Designing a minibinder against a bacterial peptidyl-prolyl cis-trans isomerase

The binder covers a surface made of strands, loops and short stretches of helix, where aromatic and aliphatic side chains lie among polar and charged ones. This surface belongs to a bacterial peptidyl-prolyl cis-trans isomerase, an enzyme that speeds rotation about the peptide bond preceding proline.

Target sequence: MAKPVTFGLKAKNPGEKPAETTPPAGNKPGSPTESSNAPIKKTASGLQIQDLVEGTGKIAVTGSAVAVHYRGSLDDGTIFDESYKRGEPFTLMLGQGMVIKGWDEGLVGMKEGGKRRLTIPASLGYGDKGQGSIPGGATLHFDCEMMRVK

Starting binder, 85 residues: MDERVRELIEELEELREKEGEEYTEEEIEELYEEVLREIESYSPEQRRQLIEFLRSLKFLPPAGRNGGRVWRLLRRVFIFVLSLQ

Modelled complex:
């Protein structure tokens, strides 16, 4: 099959055509959803972890009490939950079953100040039943920011 | 199930069902202190039973309820009882 030739692609190469002189919002979020350059790690459980910003503070381990800002979305981009609009980070103790398994596994190793994207298969989320606005079998996407590690 | 634990769980369930009623921060703190006093003398088995109930609440998601004062109280209780383990 002959491949059609398509022109008009002014593909932006990394580092070639920065949005120079474009005054984006001052704190560009590091383009976690728009730039996929950060490496993605996949654990044995099927969880995918992408570290977008490495923190500089205490490291979160199993048993840590932590405070996390997050935004959760589905594959189609629908946001089903986020803490930023409430203005208060979500507090939890890691590894204790307070939250879905993907969080208990995926937040371990974050440092205070870090940002991490989790791609959570349904087996580590809400399974084939779902919950509320989350349909059964859904893959969950969370952008997480570690605000505090006690 | 231990009787003290069952009674506490029933009270927490009633509190959760009243989440639509506004509680002041002072009222929430008083309730939190009362709950802490109740569980301070719990045995390890009583603590495990309470923890099992608190795990069943599945704090994430949905949105909105995670920000309610009663839900924040319940999370604080959960963290406290876990810290006794």
């Amino acid at each position: 099959m002959a491949k059609p030739v398509t022109f008009g692609l002014k593909a932006k190469n990394p580092g070639e055509k920065p949005a120079e002189t474009t005054p984006p919002a001052g704190n560009k979020p590091g383009s976690p959803t728009e730039s996929s350059n950060a490496p993605i790690k996949k654990t044995a459980s099927g969880l995918q972890i992408q570290d977008l910003v490495e923190g500089t503070g205490k490291i979160a381990v199993t048993g840590s009490a932590v405070a996390v800002h997050y935004r959760g979305s589905l594959d189609d981009g629908t946001i089903f939950d986020e803490s930023y609009k409430r203005g208060e980070p979500f507090t939890l103790m890691l590894g204790q079953g307070m939250v879905i398994k993907g969080w208990d596994e995926g937040l371990v190793g974050m440092k205070e100040g870090g940002k991490r994207r989790l791609t959570i298969p349904a087996s580590l989320g809400y399974g084939d039943k779902g919950q509320g606005s989350i349909p059964g079998g859904a893959t969950l996407h969370f952008d997480c920011e570690m605000m505090r590690v006690k | 199930m231990d009787e003290r634990v069952r009674e506490l769980i029933e009270e927490l369930e009633e509190l959760r069902e009243k989440e639509g009623e506004e509680y002041t921060e002072e009222e929430i703190e008083e309730l939190y202190e009362e709950v802490l006093r109740e569980i301070e003398s719990y045995s390890p088995e009583q603590r495990r039973q309470l923890i099992e109930f608190l795990r069943s609440l599945k704090f994430l998601p949905p949105a909105g309820r995670n920000g309610g004062r009663v839900w924040r109280l319940l999370r604080r209780v959960f963290i406290f009882v876990l810290s006794l383990q």

All structures and outcomes here come from computer predictions of the complex, and none is a measurement.

The starting binder meets the target mainly through its third helix, its fourth helix and the loop between them, here called the interface loop. Each design makes substitutions in the baseline, the best binder so far, and is compared with it. Substitutions always refer to binder residues.

Problem: What does N66F, in the interface loop, do to the starting binder?

Solution: It comes out behind in the prediction. Binder N66 hydrogen-bonds to target Y70 and D81 and rests against target F90. Phenylalanine cannot make those bonds, and its ring may be too bulky here, but the variant has no reliable pose to confirm either idea. The baseline stands.

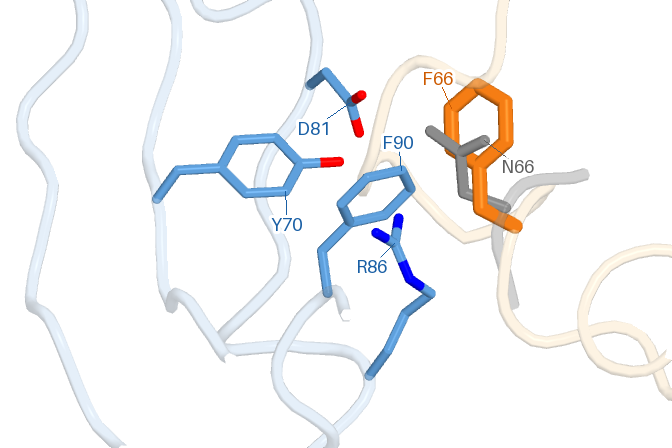
N66F is laid onto the earlier pose, with the old side chain gray, the new one orange, and target Y70, D81, R86 and F90 blue. In every panel, a dashed line is a polar contact in that particular model; the description keeps to bonds found in a majority of the models.

Problem: How does R55W+N66D, changing the third helix and the interface loop, compare?

Solution: The prediction puts it far behind, and it is dropped. Binder R55 hydrogen-bonds to the backbone of target Q96 and lies against G97, a reach that tryptophan may not reproduce. Aspartate at 66 could bring a negative charge close to target D81. With no dependable pose and both substitutions made together, the cause stays open.

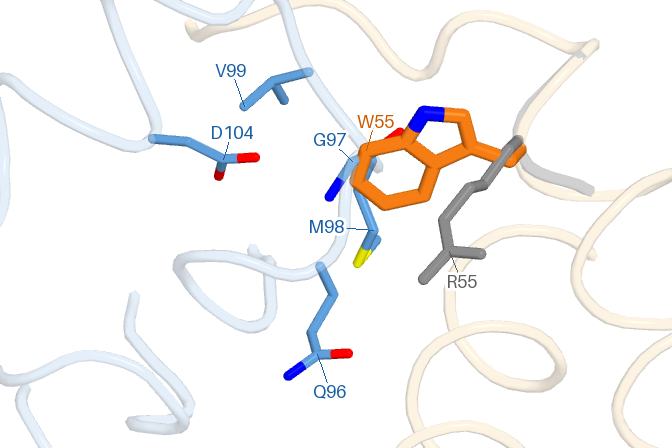
R55W is laid onto the earlier pose beside target Q96, G97, M98, V99 and D104.

Problem: What happens with N66Q, which lengthens the side chain but keeps its amide?

Solution: It comes out about level in the prediction, so the baseline stays. Binder Q66 only grazes target F90, and the hydrogen bonds to target Y70 and D81 disappear. The binder shifts, and its R55 leaves target G97. Since this costs little, the asparagine's hydrogen bonds seem dispensable.

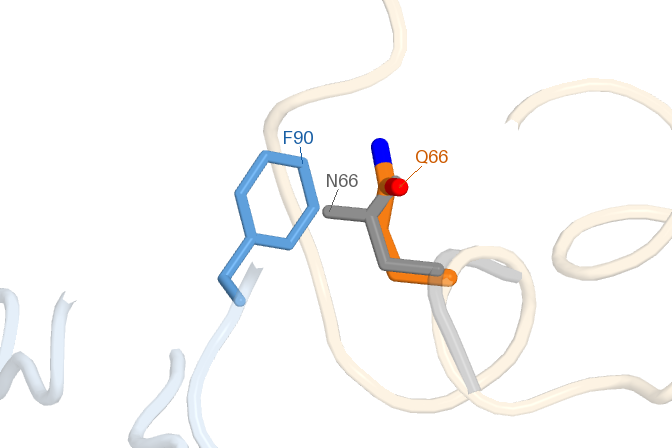
N66Q is shown near target F90, with the old binder laid onto the new pose.

Problem: Does the interface loop accept K58L+A63R?

Solution: This pair comes out far behind in the prediction and is set aside. Binder K58 only brushes target Q131, while binder A63 sits against target D81. Arginine might be expected to pair with that aspartate, but it needs much more room than alanine. Crowding is only a guess, as the pose is uncertain and neither substitution is tested alone.

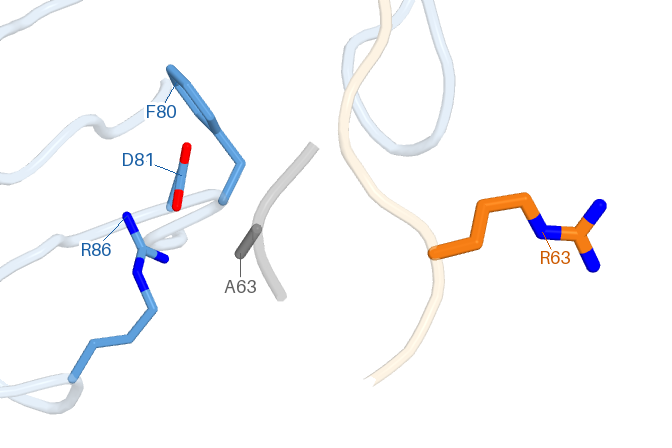
A63R is laid onto the earlier pose among target F80, D81 and R86.

Problem: What follows from E7R+I79M, in the first and fourth helices?

Solution: The design comes out ahead in the prediction and becomes the baseline. Binder position 7 has no lasting target contact with either side chain. Binder I79 lies against target T91, L92, M93 and M98; M79 keeps L92 and M98 in a shifted pose, where binder A63 eases away from target D81. Flexible methionine may suit this nonpolar patch, but the contacts do not explain the gain, and neither substitution can claim it alone.

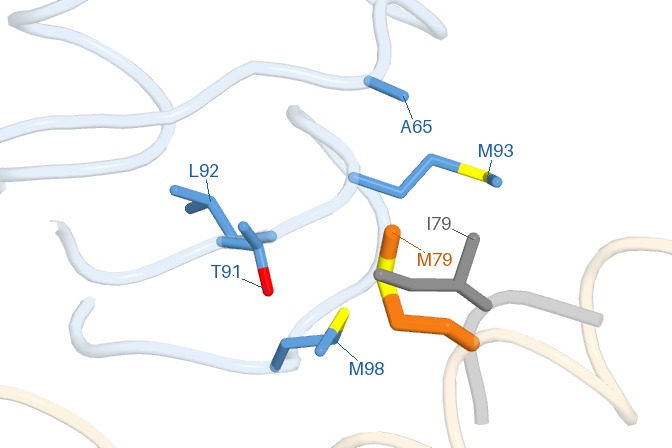
I79M is shown with target A65, T91, L92, M93 and M98.

Problem: How does L57I+R72M, in the third and fourth helices, fare?

Solution: It falls behind in the prediction, and neither substitution is kept. Binder position 57 stays clear of the target, and position 72 only skims target E88 before and after. As the pose moves, binder P61 replaces L60 against target Y70. Losing a positive charge near E88 may matter, as may putting a beta-branched residue in a helix.

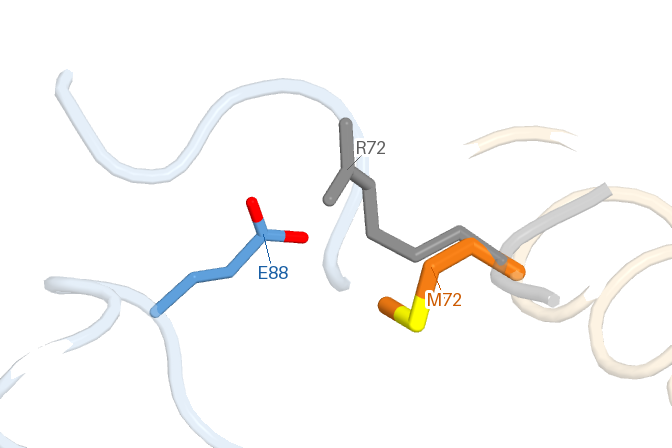
R72M is shown next to target E88.

Problem: What is the effect of rewriting the interface loop with L60F+P62G+A63S?

Solution: In the prediction this design comes out ahead, and all three substitutions enter the baseline. Binder L60 contacts target Y70, F90, V99 and W103. F60 instead lies against target M98, V99, I100 and Y126, keeping the backbone hydrogen bond to Y126. In the shifted pose, binder P61 settles against target Y70, V99 and W103, taking over much of the leucine's place.

Binder P62 only brushes target F80 and D81, whereas G62 forms a backbone hydrogen bond to D81; glycine is flexible and has the backbone NH that proline lacks. Binder position 63 trades a faint contact with target D81 for faint ones with Y126 and Q131. The loop appears to reseat as a unit, so the credit belongs to the set.

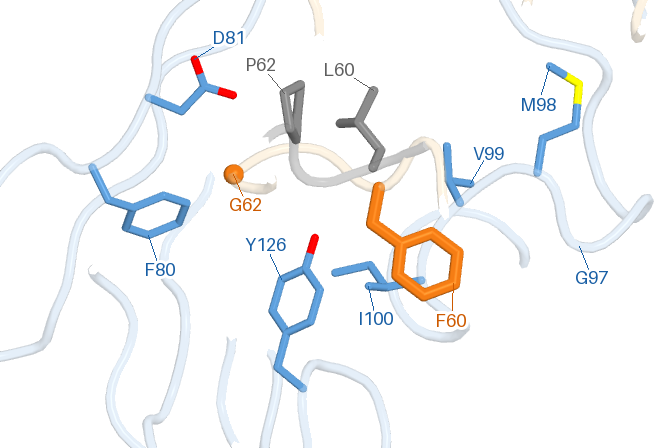
L60F and P62G are shown with target F80, D81, M98, V99, I100 and Y126, the old binder laid onto the new pose.

Problem: Can F60M put a flexible chain in place of the loop's new ring?

Solution: It comes out behind in the prediction, so F60 stays. Binder M60 still rests on target Y126 but loses M98, V99 and I100, along with the backbone hydrogen bond. This single substitution suggests that a broad, rigid ring fills the site better in the reseated loop.

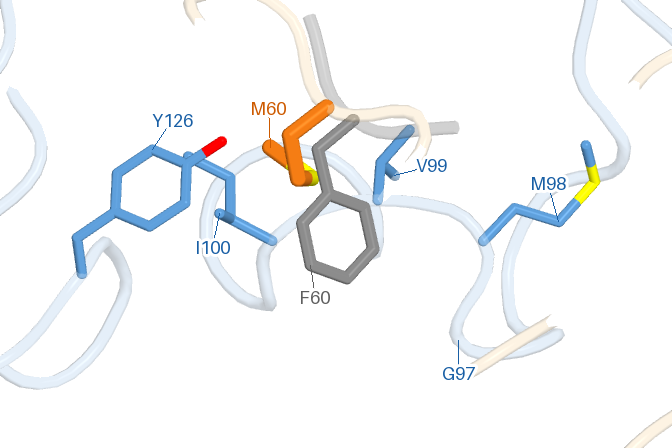
F60M is shown with target G97, M98, V99, I100 and Y126.

Problem: What does L31Y+L82D, in the second and fourth helices, bring?

Solution: The design lands far behind in the prediction and is discarded. Binder L31 touches L9 near the target's N-terminus, and binder L82 nestles against target M93, Q96 and M98. No trustworthy pose emerges. Placing a carboxylate against methionines is probably costly, although the tyrosine may contribute too.

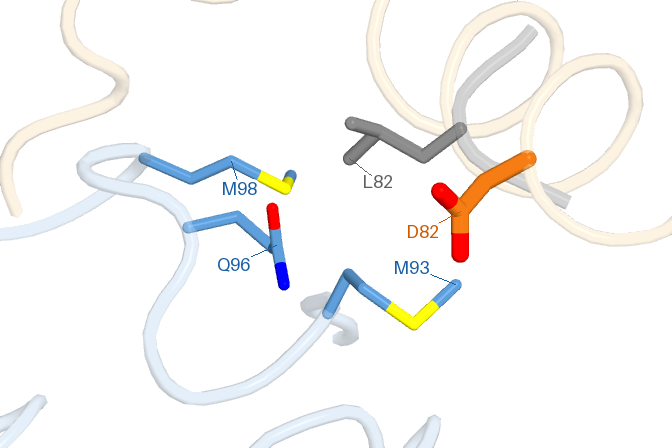
L82D is shown with target M93, Q96 and M98.

Problem: What about E30W+L82D, which pairs the aspartate with a different change in the second helix?

Solution: This too comes out far behind in the prediction, leaving the baseline unchanged. Binder E30 has no regular target contact, and again the variant cannot be placed with confidence. L82D is common to both designs, which points to the loss of leucine against target M93 and M98 as the likely cause, without isolating it.

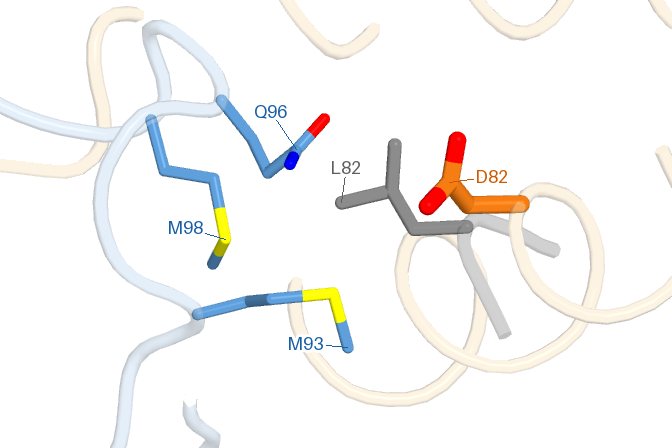
L82D, from the design with E30W, is shown beside target M93, Q96 and M98.

Problem: How does E38N+S63H+R72I, spread over two helices and the interface loop, perform?

Solution: The prediction places it behind, and it is not kept. Binder H63 sits more firmly on target Q131 than S63 does. However, binder position 38 loses its contact with target F7, position 72 loses its light touch on target E88, and binder N66 leaves target F90 as the pose shifts. Removing R72 has again accompanied a setback, though other substitutions could be responsible.

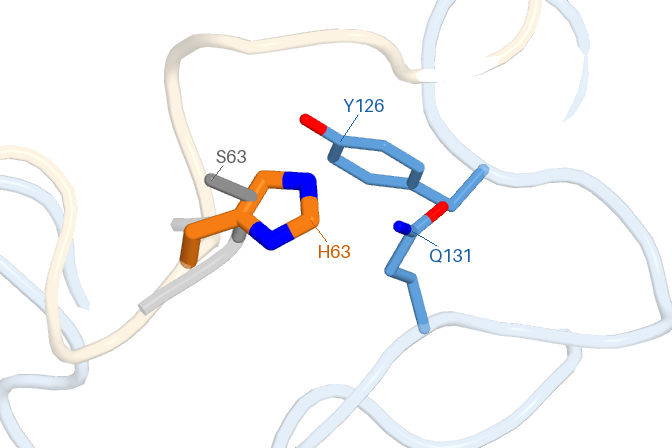
S63H is shown near target Y126 and Q131.

Problem: What does R65F do in the interface loop?

Solution: It comes out behind in the prediction, and R65 is retained. Binder R65 just reaches target Q131, while F65 finds no stable partner and the pose moves. So faint a contact hardly explains the loss; an exposed position may simply suit a charged side chain better than a nonpolar ring.

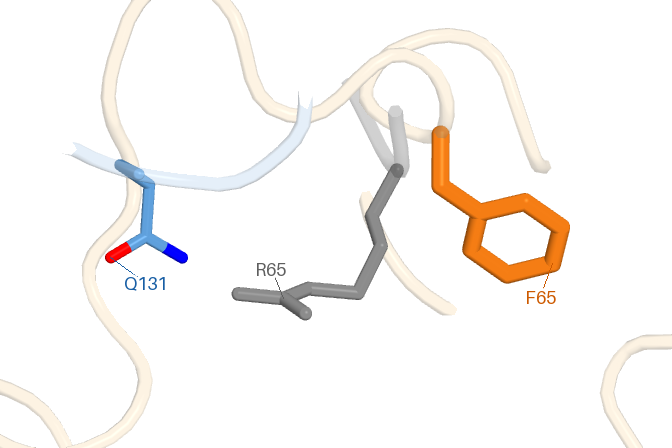
R65F is shown near target Q131.

Problem: What results from shrinking residues in the third helix and interface loop with R55T+F59V?

Solution: The design ends up behind in the prediction and is dropped. Binder T55 only grazes target Q96 and G97, losing the hydrogen bond to the Q96 backbone. Binder position 59 exchanges light contacts with target F90, M98 and V99 for light ones with Y126 and Q131.

Binder F60 gains target F90 but leaves I100 and Y126, and binder R75 hydrogen-bonds to target T91 while leaving M98. The larger side chains may help hold the loop in place, though their roles cannot be separated.

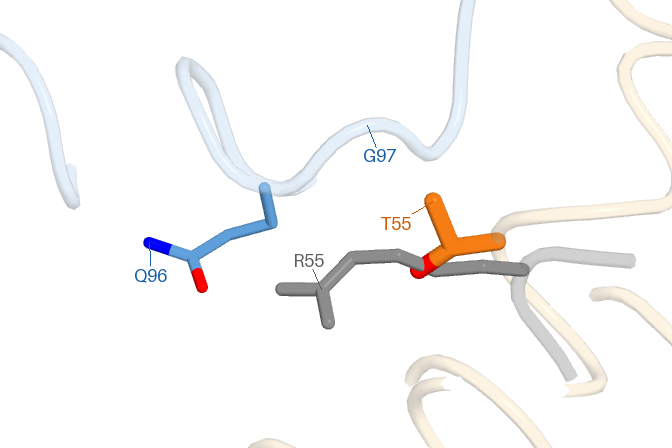
R55T is shown with target Q96 and G97.

Problem: How does N66V, a small branched side chain in the interface loop, compare?

Solution: It comes out far ahead in the prediction and becomes the baseline. Binder N66 hydrogen-bonds to target Y70 and rests on F90; V66 gives up that bond and fits against target R86 and F90. The pose shifts, bringing binder P61 onto target F90 and breaking binder R75's hydrogen bond to the target T91 backbone.

A compact nonpolar group seems to suit the F90 ring and the aliphatic stem of R86. That reading fits the bulkier phenylalanine, the polar glutamine and the charged aspartate, although those were tried before the loop was rewritten, and aspartate never alone.

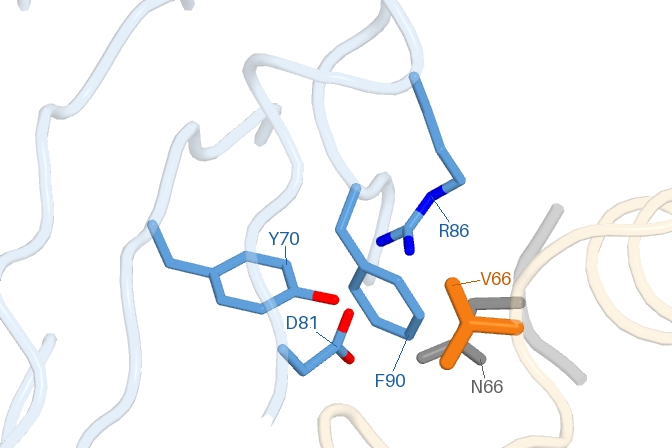
N66V is shown with target Y70, D81, R86 and F90.

Problem: What changes with G20H+L36K+F53Y, in an earlier loop and the second and third helices?

Solution: The prediction has it roughly even with the baseline, which is retained. None of these binder positions holds a target contact before or after, which probably explains the lack of effect.

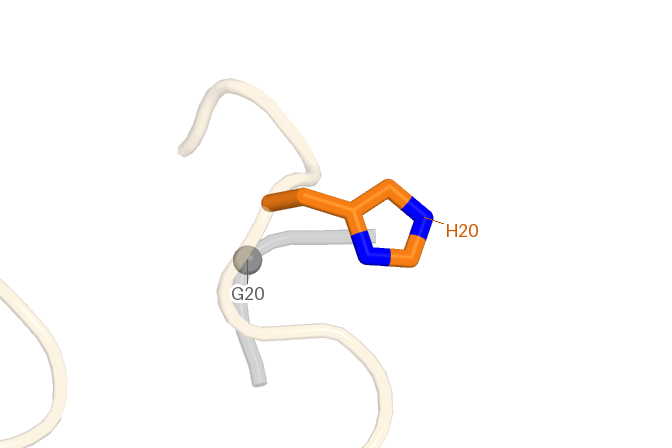
G20H is shown with no target residue close enough to draw.

Problem: What is the outcome of Y23M+F78R, in that earlier loop and the fourth helix?

Solution: It comes out far behind in the prediction, without a reliable pose, and is discarded. Binder Y23 has no consistent target contact, whereas binder F78 lies against target M98. A charge on that nonpolar patch is the likelier cause, but Y23M could also disturb the binder's fold.

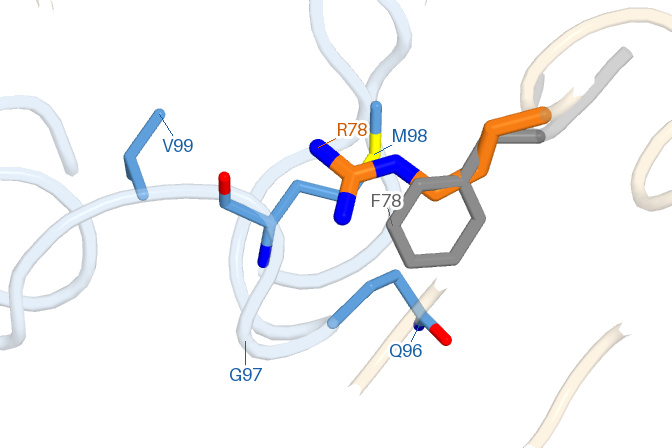
F78R is laid beside target Q96, G97, M98 and V99.

The best design overall carries E7R+L60F+P62G+A63S+N66V+I79M. It comes out far ahead of the starting binder in the prediction, with a confidently modelled interface.

Final sequence: MDERVRRLIEELEELREKEGEEYTEEEIEELYEEVLREIESYSPEQRRQLIEFLRSLKFFPGSGRVGGRVWRLLRRVFMFVLSLQ

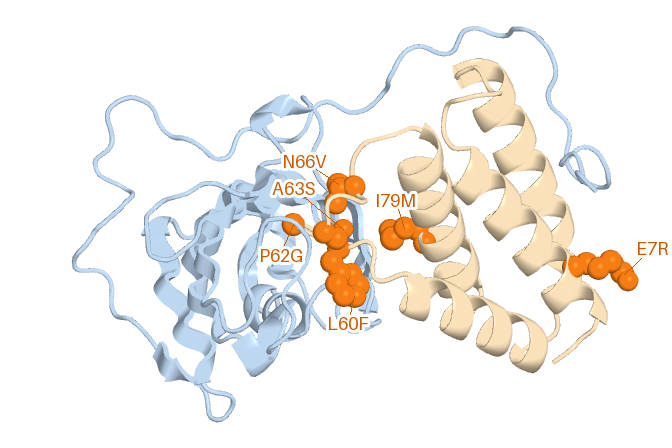
The whole final complex shows the target in pale blue, the binder in pale orange and the side chains that differ from the start as orange spheres.

For this target, the predictions favor a loop that fills the aromatic and aliphatic surface. Binder position 60 wants an aromatic ring against target M98, V99, I100 and Y126. Binder P61 lies against target Y70, F90, V99 and W103 and, in the final model, makes the backbone hydrogen bond to Y126. Glycine at 62 offers its backbone to target D81, and position 66 prefers compact, nonpolar valine against target R86 and F90.

On the fourth helix, the predictions favor nonpolar side chains: binder F78, M79 and L82 surround target M98, with M79 also covering T91, L92 and M93 in the final model. Arginines line the edges, with binder R55 hydrogen-bonding to target Q96, R72 forming a salt bridge with target E88, and R75 lying across target F90 and M98.

The predictions argue against methionine at binder position 60 and phenylalanine at 65 or 66. On the less direct evidence of combined substitutions, they also disfavor charges at 78 and 82, large side chains at 63, and the loss of arginine at 55 or 72.